The starting design was a helical minibinder of 93 residues, set against a putative nucleic acid-binding protein from Oribacterium. It lay on the target with its first and fourth helices. All structures and binding outcomes described here came from computation, not from experiment.

Target sequence: MKKNEQMLQKKNIKIFLDTNVLLNYITNREDDELEASIEIIKSCAFGQYEGYISLQCLPTIWFVLRKYDNEIKRSALRELCSIFTIVNISQMEVLDAINHTVFTDFEDCLQSKCAKEADADFIITCNGKDFLHSEVRALSPNQFLNLIAY

Starting binder sequence: NLELKFKVRAFISAFGKSVNKQIKEGKDPIDFKAILKKFKEEYKKDFKTEGQKEVFKKVSKALDELVEKYGDDPKKVLKEIEELQDKMIAEIQ

Backbone model:
């Protein structure tokens, strides 16, 4: 905890964003984490933090937005790609995720490995308990903002 | 209009991100006009309908004005870019 706070004061913070945080930003849905999600993504967009997302979140977002015209969907993804760096993992990391018996959600396991590959300082997610076994510390949007305020 | 909101946010934040990078790198002076010209050229093509092009022109003019007004204070320029984004997005119906 204290060492991480010293790192936050000395370097640009690297964060990996879970798909649900991105969806809050895109859809502007009422949610306790909405305002924090918007602030974090805006900070990434202006370069305050180095923001990362997984490749696999893109088709998920496309599906969630399936009722919109394709140009709306393309514009949303184009914006996200202007803000975030896309992270991929190797076949070996995928196989490790398949064999990870203690991680309860396979998709979240893949996201955790993407966050590790990016060397992210934190995973930002509304479902932090799904990342209890992650090598990268998971925080909610509000928890992250509270942490960096000190 | 979600499409237009995404396009306007991307344009404004790309310029702001470049300004922020210049500040962090210690650049002095910062050629805000040259940077803004680059991003106008890059993003103009994304605004395809006449309504979208009019919003692009309005945003571009507002960015020109804030750079002219605050160009001696790069951190103020960056703050004004962030506030302009909030304003323009709120105005898009």
């Amino acid at each position: 905890m204290k060492k991480n706070e010293q790192m936050l004061q000395k370097k640009n913070i690297k964060i990996f964003l879970d798909t649900n945080v991105l969806l809050n930003y895109i859809t502007n849905r009422e949610d306790d984490e909405l305002e924090a999600s918007i602030e974090i993504i805006k900070s990434c967009a202006f370069g305050q933090y180095e923001g990362y997302i997984s490749l696999q979140c893109l088709p998920t977002i496309w599906f969630v937005l399936r009722k919109y015209d394709n140009e709306i969907k393309r514009s949303a993804l184009r914006e996200l790609c202007s803000i975030f760096t896309i992270v991929n993992i190797s076949q070996m990391e995928v196989l490790d995720a398949i064999n990870h018996t203690v991680f309860t959600d396979f998709e979240d396991c893949l996201q955790s490995k993407c966050a590790k590959e990016a060397d992210a300082d934190f995973i930002i997610t509304c479902n932090g308990k799904d990342f209890l076994h992650s090598e990268v510390r998971a925080l909610s949007p509000n928890q992250f903002l509270n942490l960096i305020a000190y | 209009n979600l499409e237009l909101k995404f396009k306007v946010r991307a344009f404004i934040s790309a310029f702001g991100k470049s300004v922020n990078k210049q500040i962090k790198e210690g650049k002095d002076p910062i050629d805000f006009k040259a940077i803004l010209k680059k991003f106008k050229e890059e993003y103009k093509k994304d605004f395809k309908t006449e309504g979208q092009k009019e919003v692009f022109k309005k945003v571009s003019k507002a960015l020109d004005e804030l750079v002219e007004k605050y160009g001696d204070d790069p951190k103020k320029v960056l703050k004004e870019i962030e506030e302009l984004q909030d304003k323009m997005i709120a105005e898009i119906q």

Along helix 1, binder L2 touched target Y68, binder F6 sat against target I26, S75 and A76, and binder R9 reached target Y25 and E79. Further along, binder S13 and K17 met target A45 and F46. From helix 4, binder I81, E82 and Q85 also gathered around F46, while binder D86 formed a salt bridge with target K42. Each round made replacements in the binder and was compared with the parent, meaning the best design up to that point.

The first round tried K24Q in helix 1, and predicted binding was essentially unchanged. The lysine had hydrogen-bonded to the backbone of target G47, whereas glutamine only grazed target G47 and N12. That bond at the edge of the interface seemed dispensable. The starting design remained the parent.

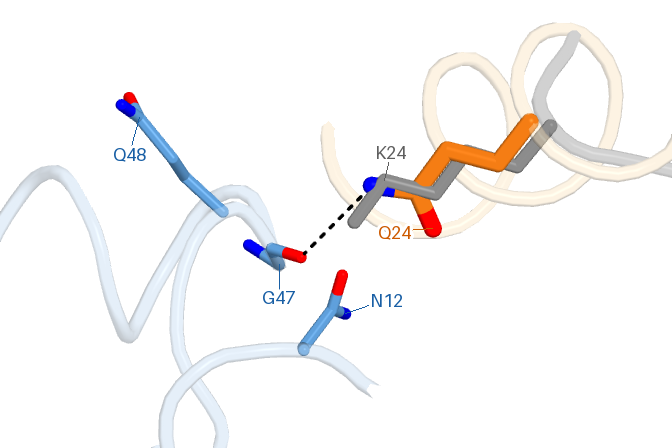
K24Q near target N12, G47 and Q48, with the old side chain in gray, the new one in orange and target residues in blue. Each close-up shows one of several predicted models, with close polar atoms joined by dashes; the description keeps to bonds found in a majority of the models.

Round two combined S13N in helix 1 with E80A in helix 4, and predicted binding was much weaker. Serine had fitted against target A45 and F46, but asparagine kept only A45, and binder R9 stopped resting on target Y25. Binder position 80 had no lasting target contact in either form. Crowding at position 13 was the likelier cause, though the pair could not be separated. Neither was kept.

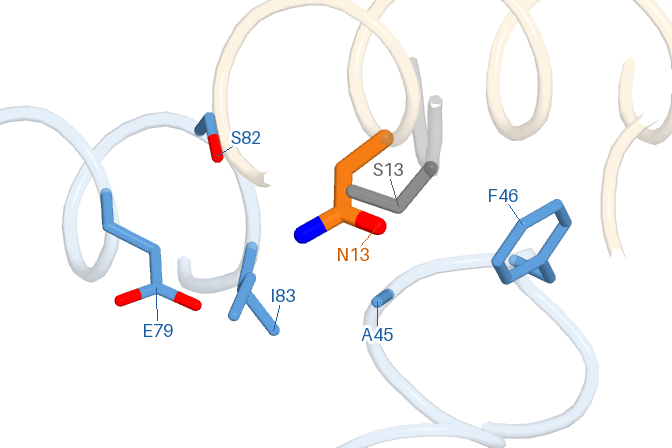
S13N with target A45, F46, E79, S82 and I83.

Next came Q85Y in helix 4, which raised predicted affinity. Glutamine had touched target F46, and tyrosine lay against both F46 and target K42. A broad aromatic ring can cover a phenylalanine and the hydrocarbon stem of a lysine together, which plausibly explained the gain. This design became the parent.

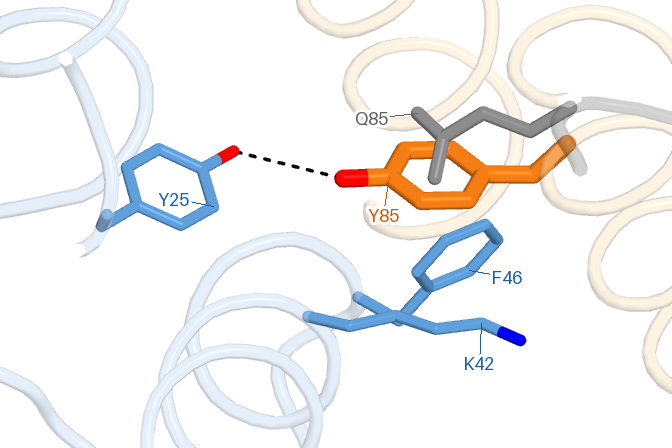
Q85Y with target Y25, K42 and F46.

K7I, in helix 1, was predicted to be tolerated in round four. In this parent the lysine only brushed target S75, and isoleucine did the same, so the positive charge apparently contributed little. With nothing gained, the parent stood.

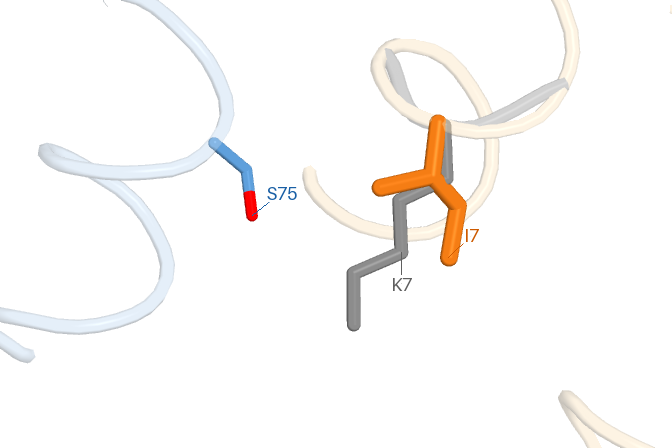
K7I beside target S75.

Round five paired K7R with D86H and was predicted to be severely damaging. Arginine formed a salt bridge with target E71. In helix 4, histidine hydrogen-bonded to target E39 and leaned on target K42, but gave up the aspartate's salt bridge to that lysine. The backbone hydrogen bond from binder E82 to K42 also vanished. Weaker anchoring at K42 was one possible reason, but either replacement could have been responsible, and both were dropped.

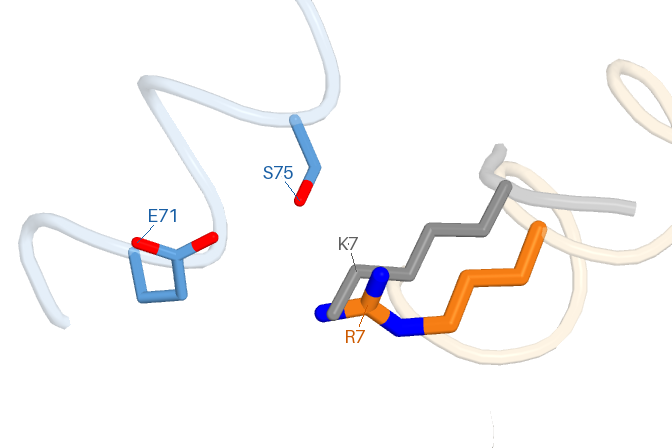
K7R with target E71 and S75.

With G16N in helix 1, predicted affinity fell sharply in round six. Glycine had scarcely reached target F46. Asparagine pressed against it and hydrogen-bonded to the backbone of target A45, but binder S13 lost its hold on both residues. The added side chain probably acted as a wedge where the helix needed to approach closely. Glycine was retained.

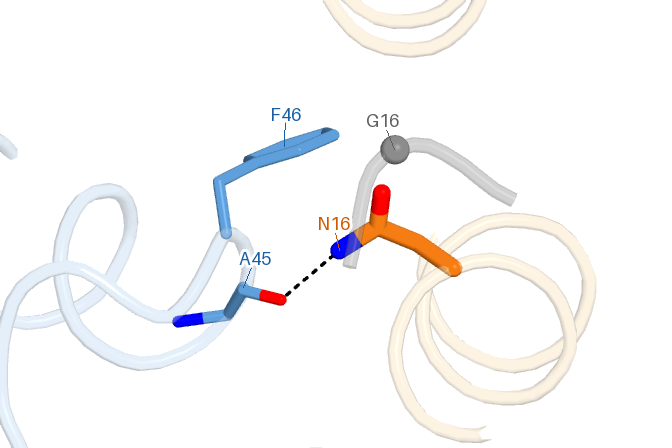
G16N beside target A45 and F46.

Round seven tested E3S near the start of helix 1, with no real change in predicted binding. The glutamate had sat against target E71, an unfavorable pairing of like charges. Serine removed that pairing, hydrogen-bonded to target E71 and S75, and touched target I72. The tidier chemistry brought no benefit, perhaps because water screened the repulsion, and the parent was unchanged.

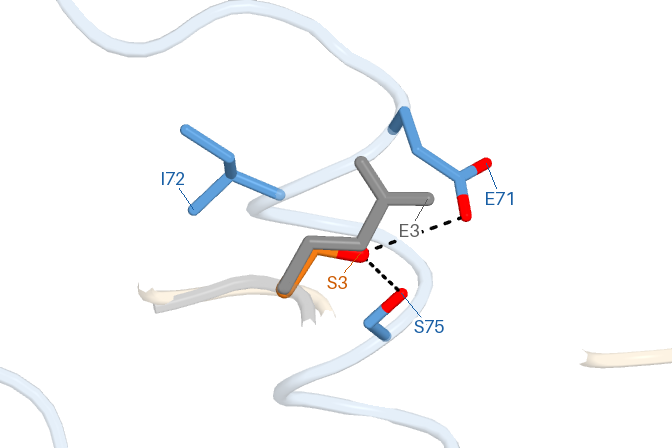
E3S with target E71, I72 and S75.

Y85L followed in round eight and was expected to hurt badly. Leucine still met target F46 but no longer covered target K42, and binder E82 lost its backbone hydrogen bond to that lysine. Hydrophobicity alone seemed insufficient here: of the side chains tried at position 85, only tyrosine spanned both target residues. It stayed in place.

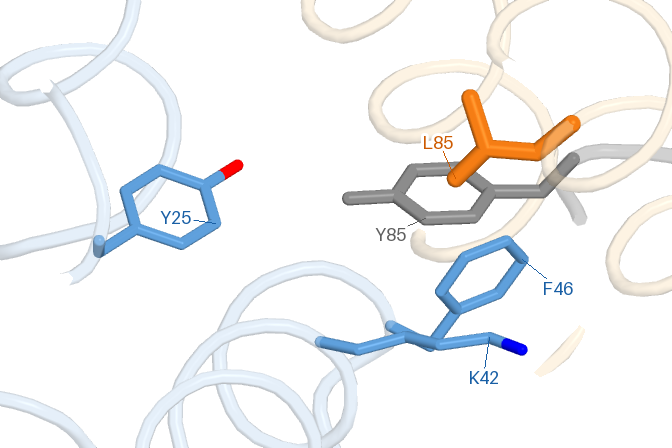
Y85L with target Y25, K42 and F46.

In round nine, S13A together with I35L left predicted affinity about level. Alanine sat against target A45 and F46 just as serine had, suggesting that small size mattered more than the hydroxyl. Binder position 35, in helix 2, made no persistent contact with the target before or after. Neither replacement was carried forward.

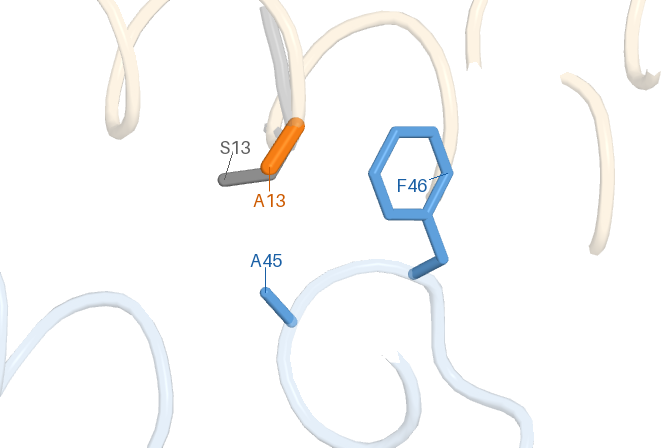
S13A beside target A45 and F46.

Round ten introduced E82M in helix 4, which was predicted to be neutral. Glutamate had touched target F46 and made a backbone hydrogen bond to target K42. Methionine nestled among target N4, M7, L8, K42 and F46, while binder L78 reached target L8 and binder K79 formed a salt bridge with target E5. A flexible, nonpolar side chain looked well matched to this patch, and the contacts did not explain the lack of benefit. The parent kept its glutamate.

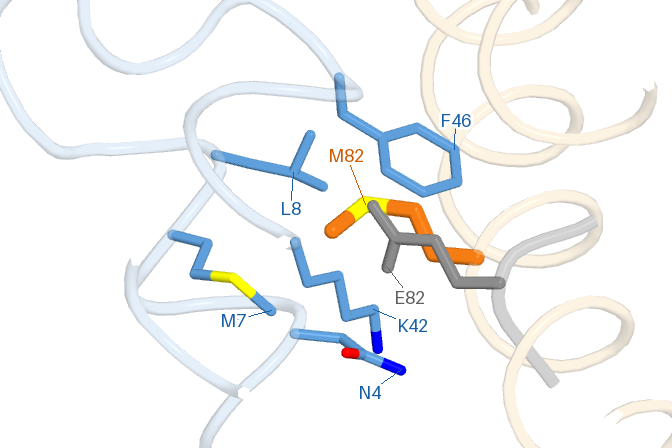
E82M among target N4, M7, L8, K42 and F46.

L2Y, at the tip of helix 1, made little difference to predicted binding in round eleven. Tyrosine preserved leucine's contact with target Y68 and also reached target T27, hydrogen-bonding to its backbone. Extra contacts may have been worth little at a helix end, where the chain tends to be mobile. The replacement was not adopted.

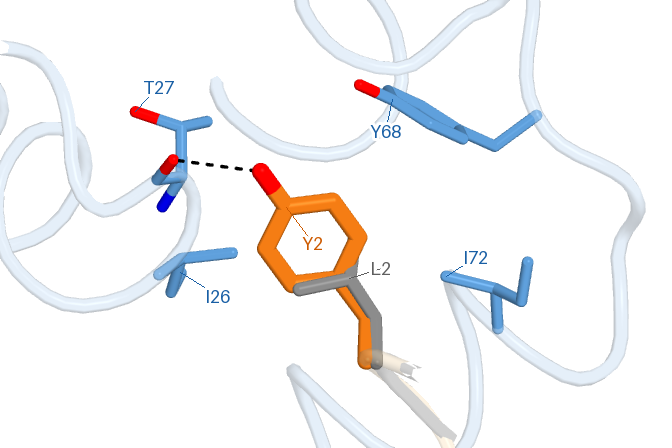
L2Y with target I26, T27, Y68 and I72.

Round twelve made R9Y in helix 1, and predicted binding became far weaker. Arginine had lain against target Y25 and E79, hydrogen-bonding to the first and forming a salt bridge with the second. Tyrosine merely rested on E79, and binder F6 lost contact with target I26. The site appeared to need arginine's reach and positive charge, which a neutral ring could not supply, so R9 stayed.

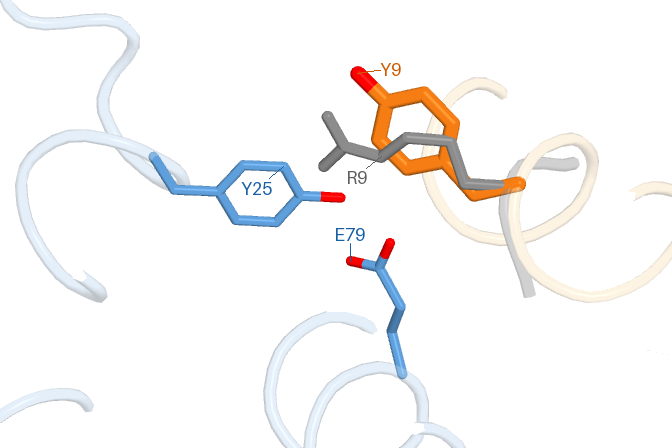
R9Y with target Y25 and E79.

The helix 1 pair A10M and N20L was predicted to be tolerated in round thirteen. Methionine kept alanine's contact with target E79 and extended to target R78. Leucine exchanged asparagine's hydrogen bond to the backbone of target F46 for contact with target G47 and Q48, and binder K24 lost its bond to G47. Both positions may have been permissive, or gains and losses may have cancelled. The parent carried on without either.

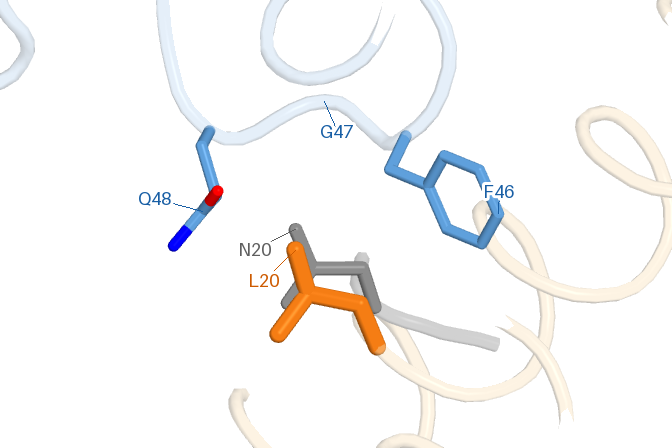
N20L near target F46, G47 and Q48.

A10Y lowered predicted affinity in round fourteen. Tyrosine lay against target R78 and S82 instead of E79, and binder F6 also lost touch with E79. Since flexible methionine had kept the E79 contact, the rigid ring was probably more of a problem than length as such. Alanine remained.

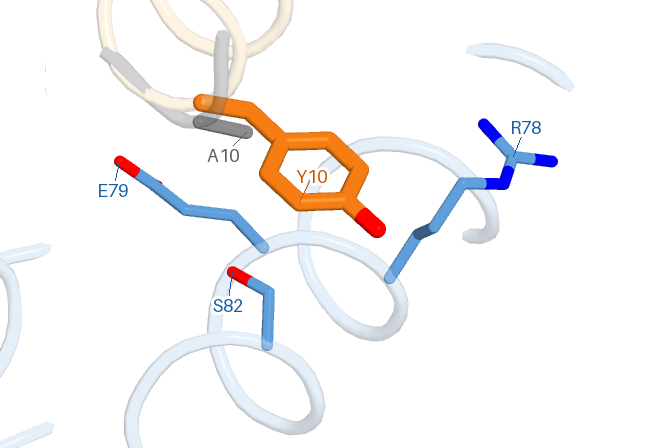
A10Y with target R78, E79 and S82.

Round fifteen combined D46Y in helix 2 with E82M, and predicted binding was stronger. The aspartate had hardly reached target R78, whereas tyrosine settled against it, as aromatic rings often do with arginine. Methionine again filled the patch of target N4, M7, L8, K42 and F46. Binder L78 gained target L8, and binder K17 gained target A45 and a hydrogen bond to the backbone of target I83. E82M alone had been neutral, so the benefit presumably came from D46Y or from the combination, but D46Y was never tried alone. Both went into the new parent.

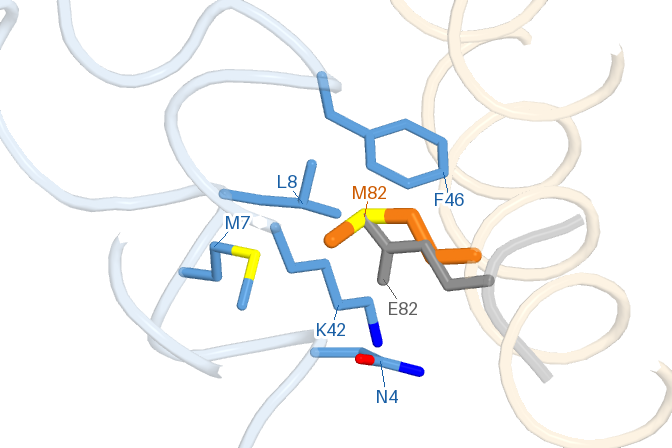
E82M with target N4, M7, L8, K42 and F46.

S13T was predicted to be highly damaging in round sixteen. Threonine touched target A45 and F46 as serine had, yet over in helix 4, binder E83 lost target M1 and binder D86 lost its hydrogen bond to target N4. An extra methyl group in a tight space may have shifted the whole binder. That reading fitted the earlier results with alanine and asparagine, and serine was kept.

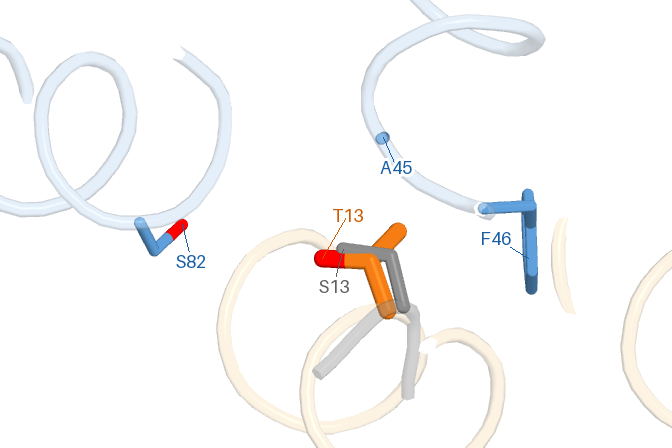
S13T with target A45, F46 and S82.

Round seventeen tried K7R by itself, and predicted affinity was much lower. In this parent, lysine already formed a salt bridge with target E71 and touched target S75. Arginine kept the bridge and hydrogen-bonded to S75, but brought its charge close to target R78. Binder E3, A10 and K17 each lost contact with part of the target. Repulsion or the bulky guanidinium may have unsettled helix 1, which would also fit the tolerance of neutral isoleucine. K7R might therefore have contributed to the drop in round five as well. It was discarded.

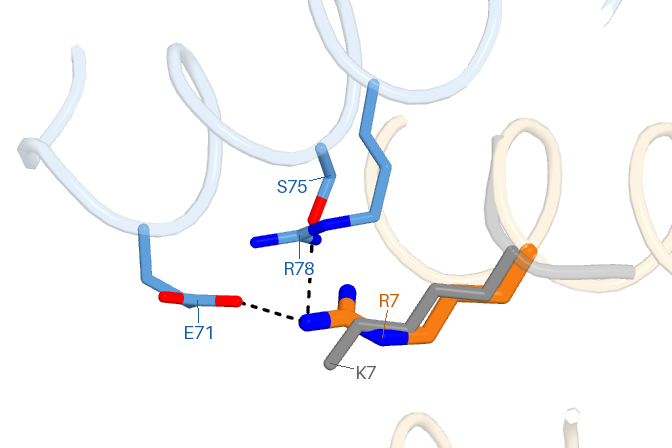
K7R with target E71, S75 and R78.

In round eighteen, E3R with L78A was expected to hurt considerably. Arginine replaced the glutamate's like-charge encounters with target D69 and E71 by a salt bridge to D69, and still touched target I72. In helix 4, alanine lost leucine's contact with target L8. Binder K7 also came away from target S75, and binder K17 from target A45 and I83. Losing hydrophobic contact may have outweighed the better charge match, but neither replacement was isolated, and neither was kept.

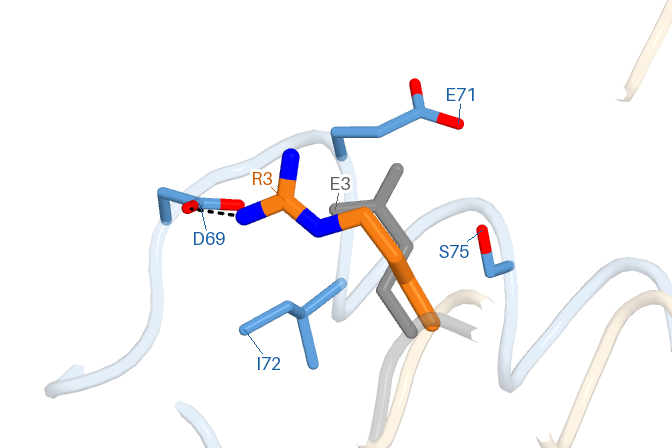
E3R with target D69, E71, I72 and S75.

The best design overall was the one from round fifteen, carrying D46Y, E82M and Q85Y. Its interface was modelled with confidence, and its predicted binding was stronger than that of the starting design.

Final binder sequence: NLELKFKVRAFISAFGKSVNKQIKEGKDPIDFKAILKKFKEEYKKYFKTEGQKEVFKKVSKALDELVEKYGDDPKKVLKEIMELYDKMIAEIQ

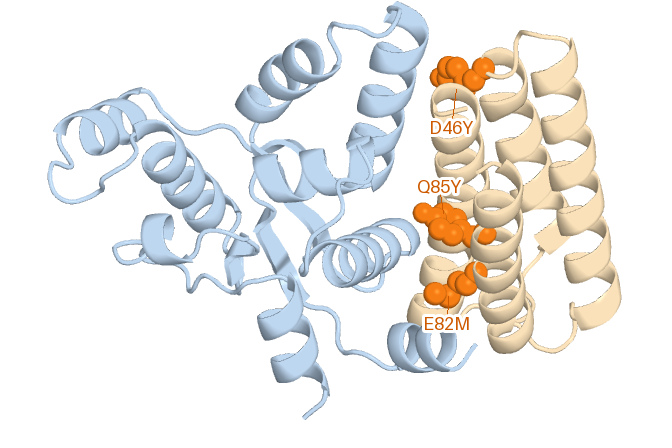
The whole final complex, with the target in pale blue, the binder in pale orange and the side chains that differ from the start as orange spheres.

Taken together, the predictions favored a binder that closely enclosed target F46, with serine or alanine at binder position 13, glycine at 16, and tyrosine at 85 to span target F46 and K42. They favored arginine at binder position 9 for target Y25 and E79, and, as a pair, tyrosine at 46 against target R78 with methionine at 82 by target M7 and L8. Binder F6, K17, L78 and D86 also formed part of the interface and looked worth preserving, though none was changed on its own. Binder positions 2, 3 and 24 accepted some variation without predicted gain. The replacements to avoid were anything larger than serine at 13, asparagine at 16, tyrosine at 9 or 10, leucine at 85, and arginine at 7. A new hydrogen bond or salt bridge was seldom enough to improve predicted binding, especially when it disturbed the fit of helix 1.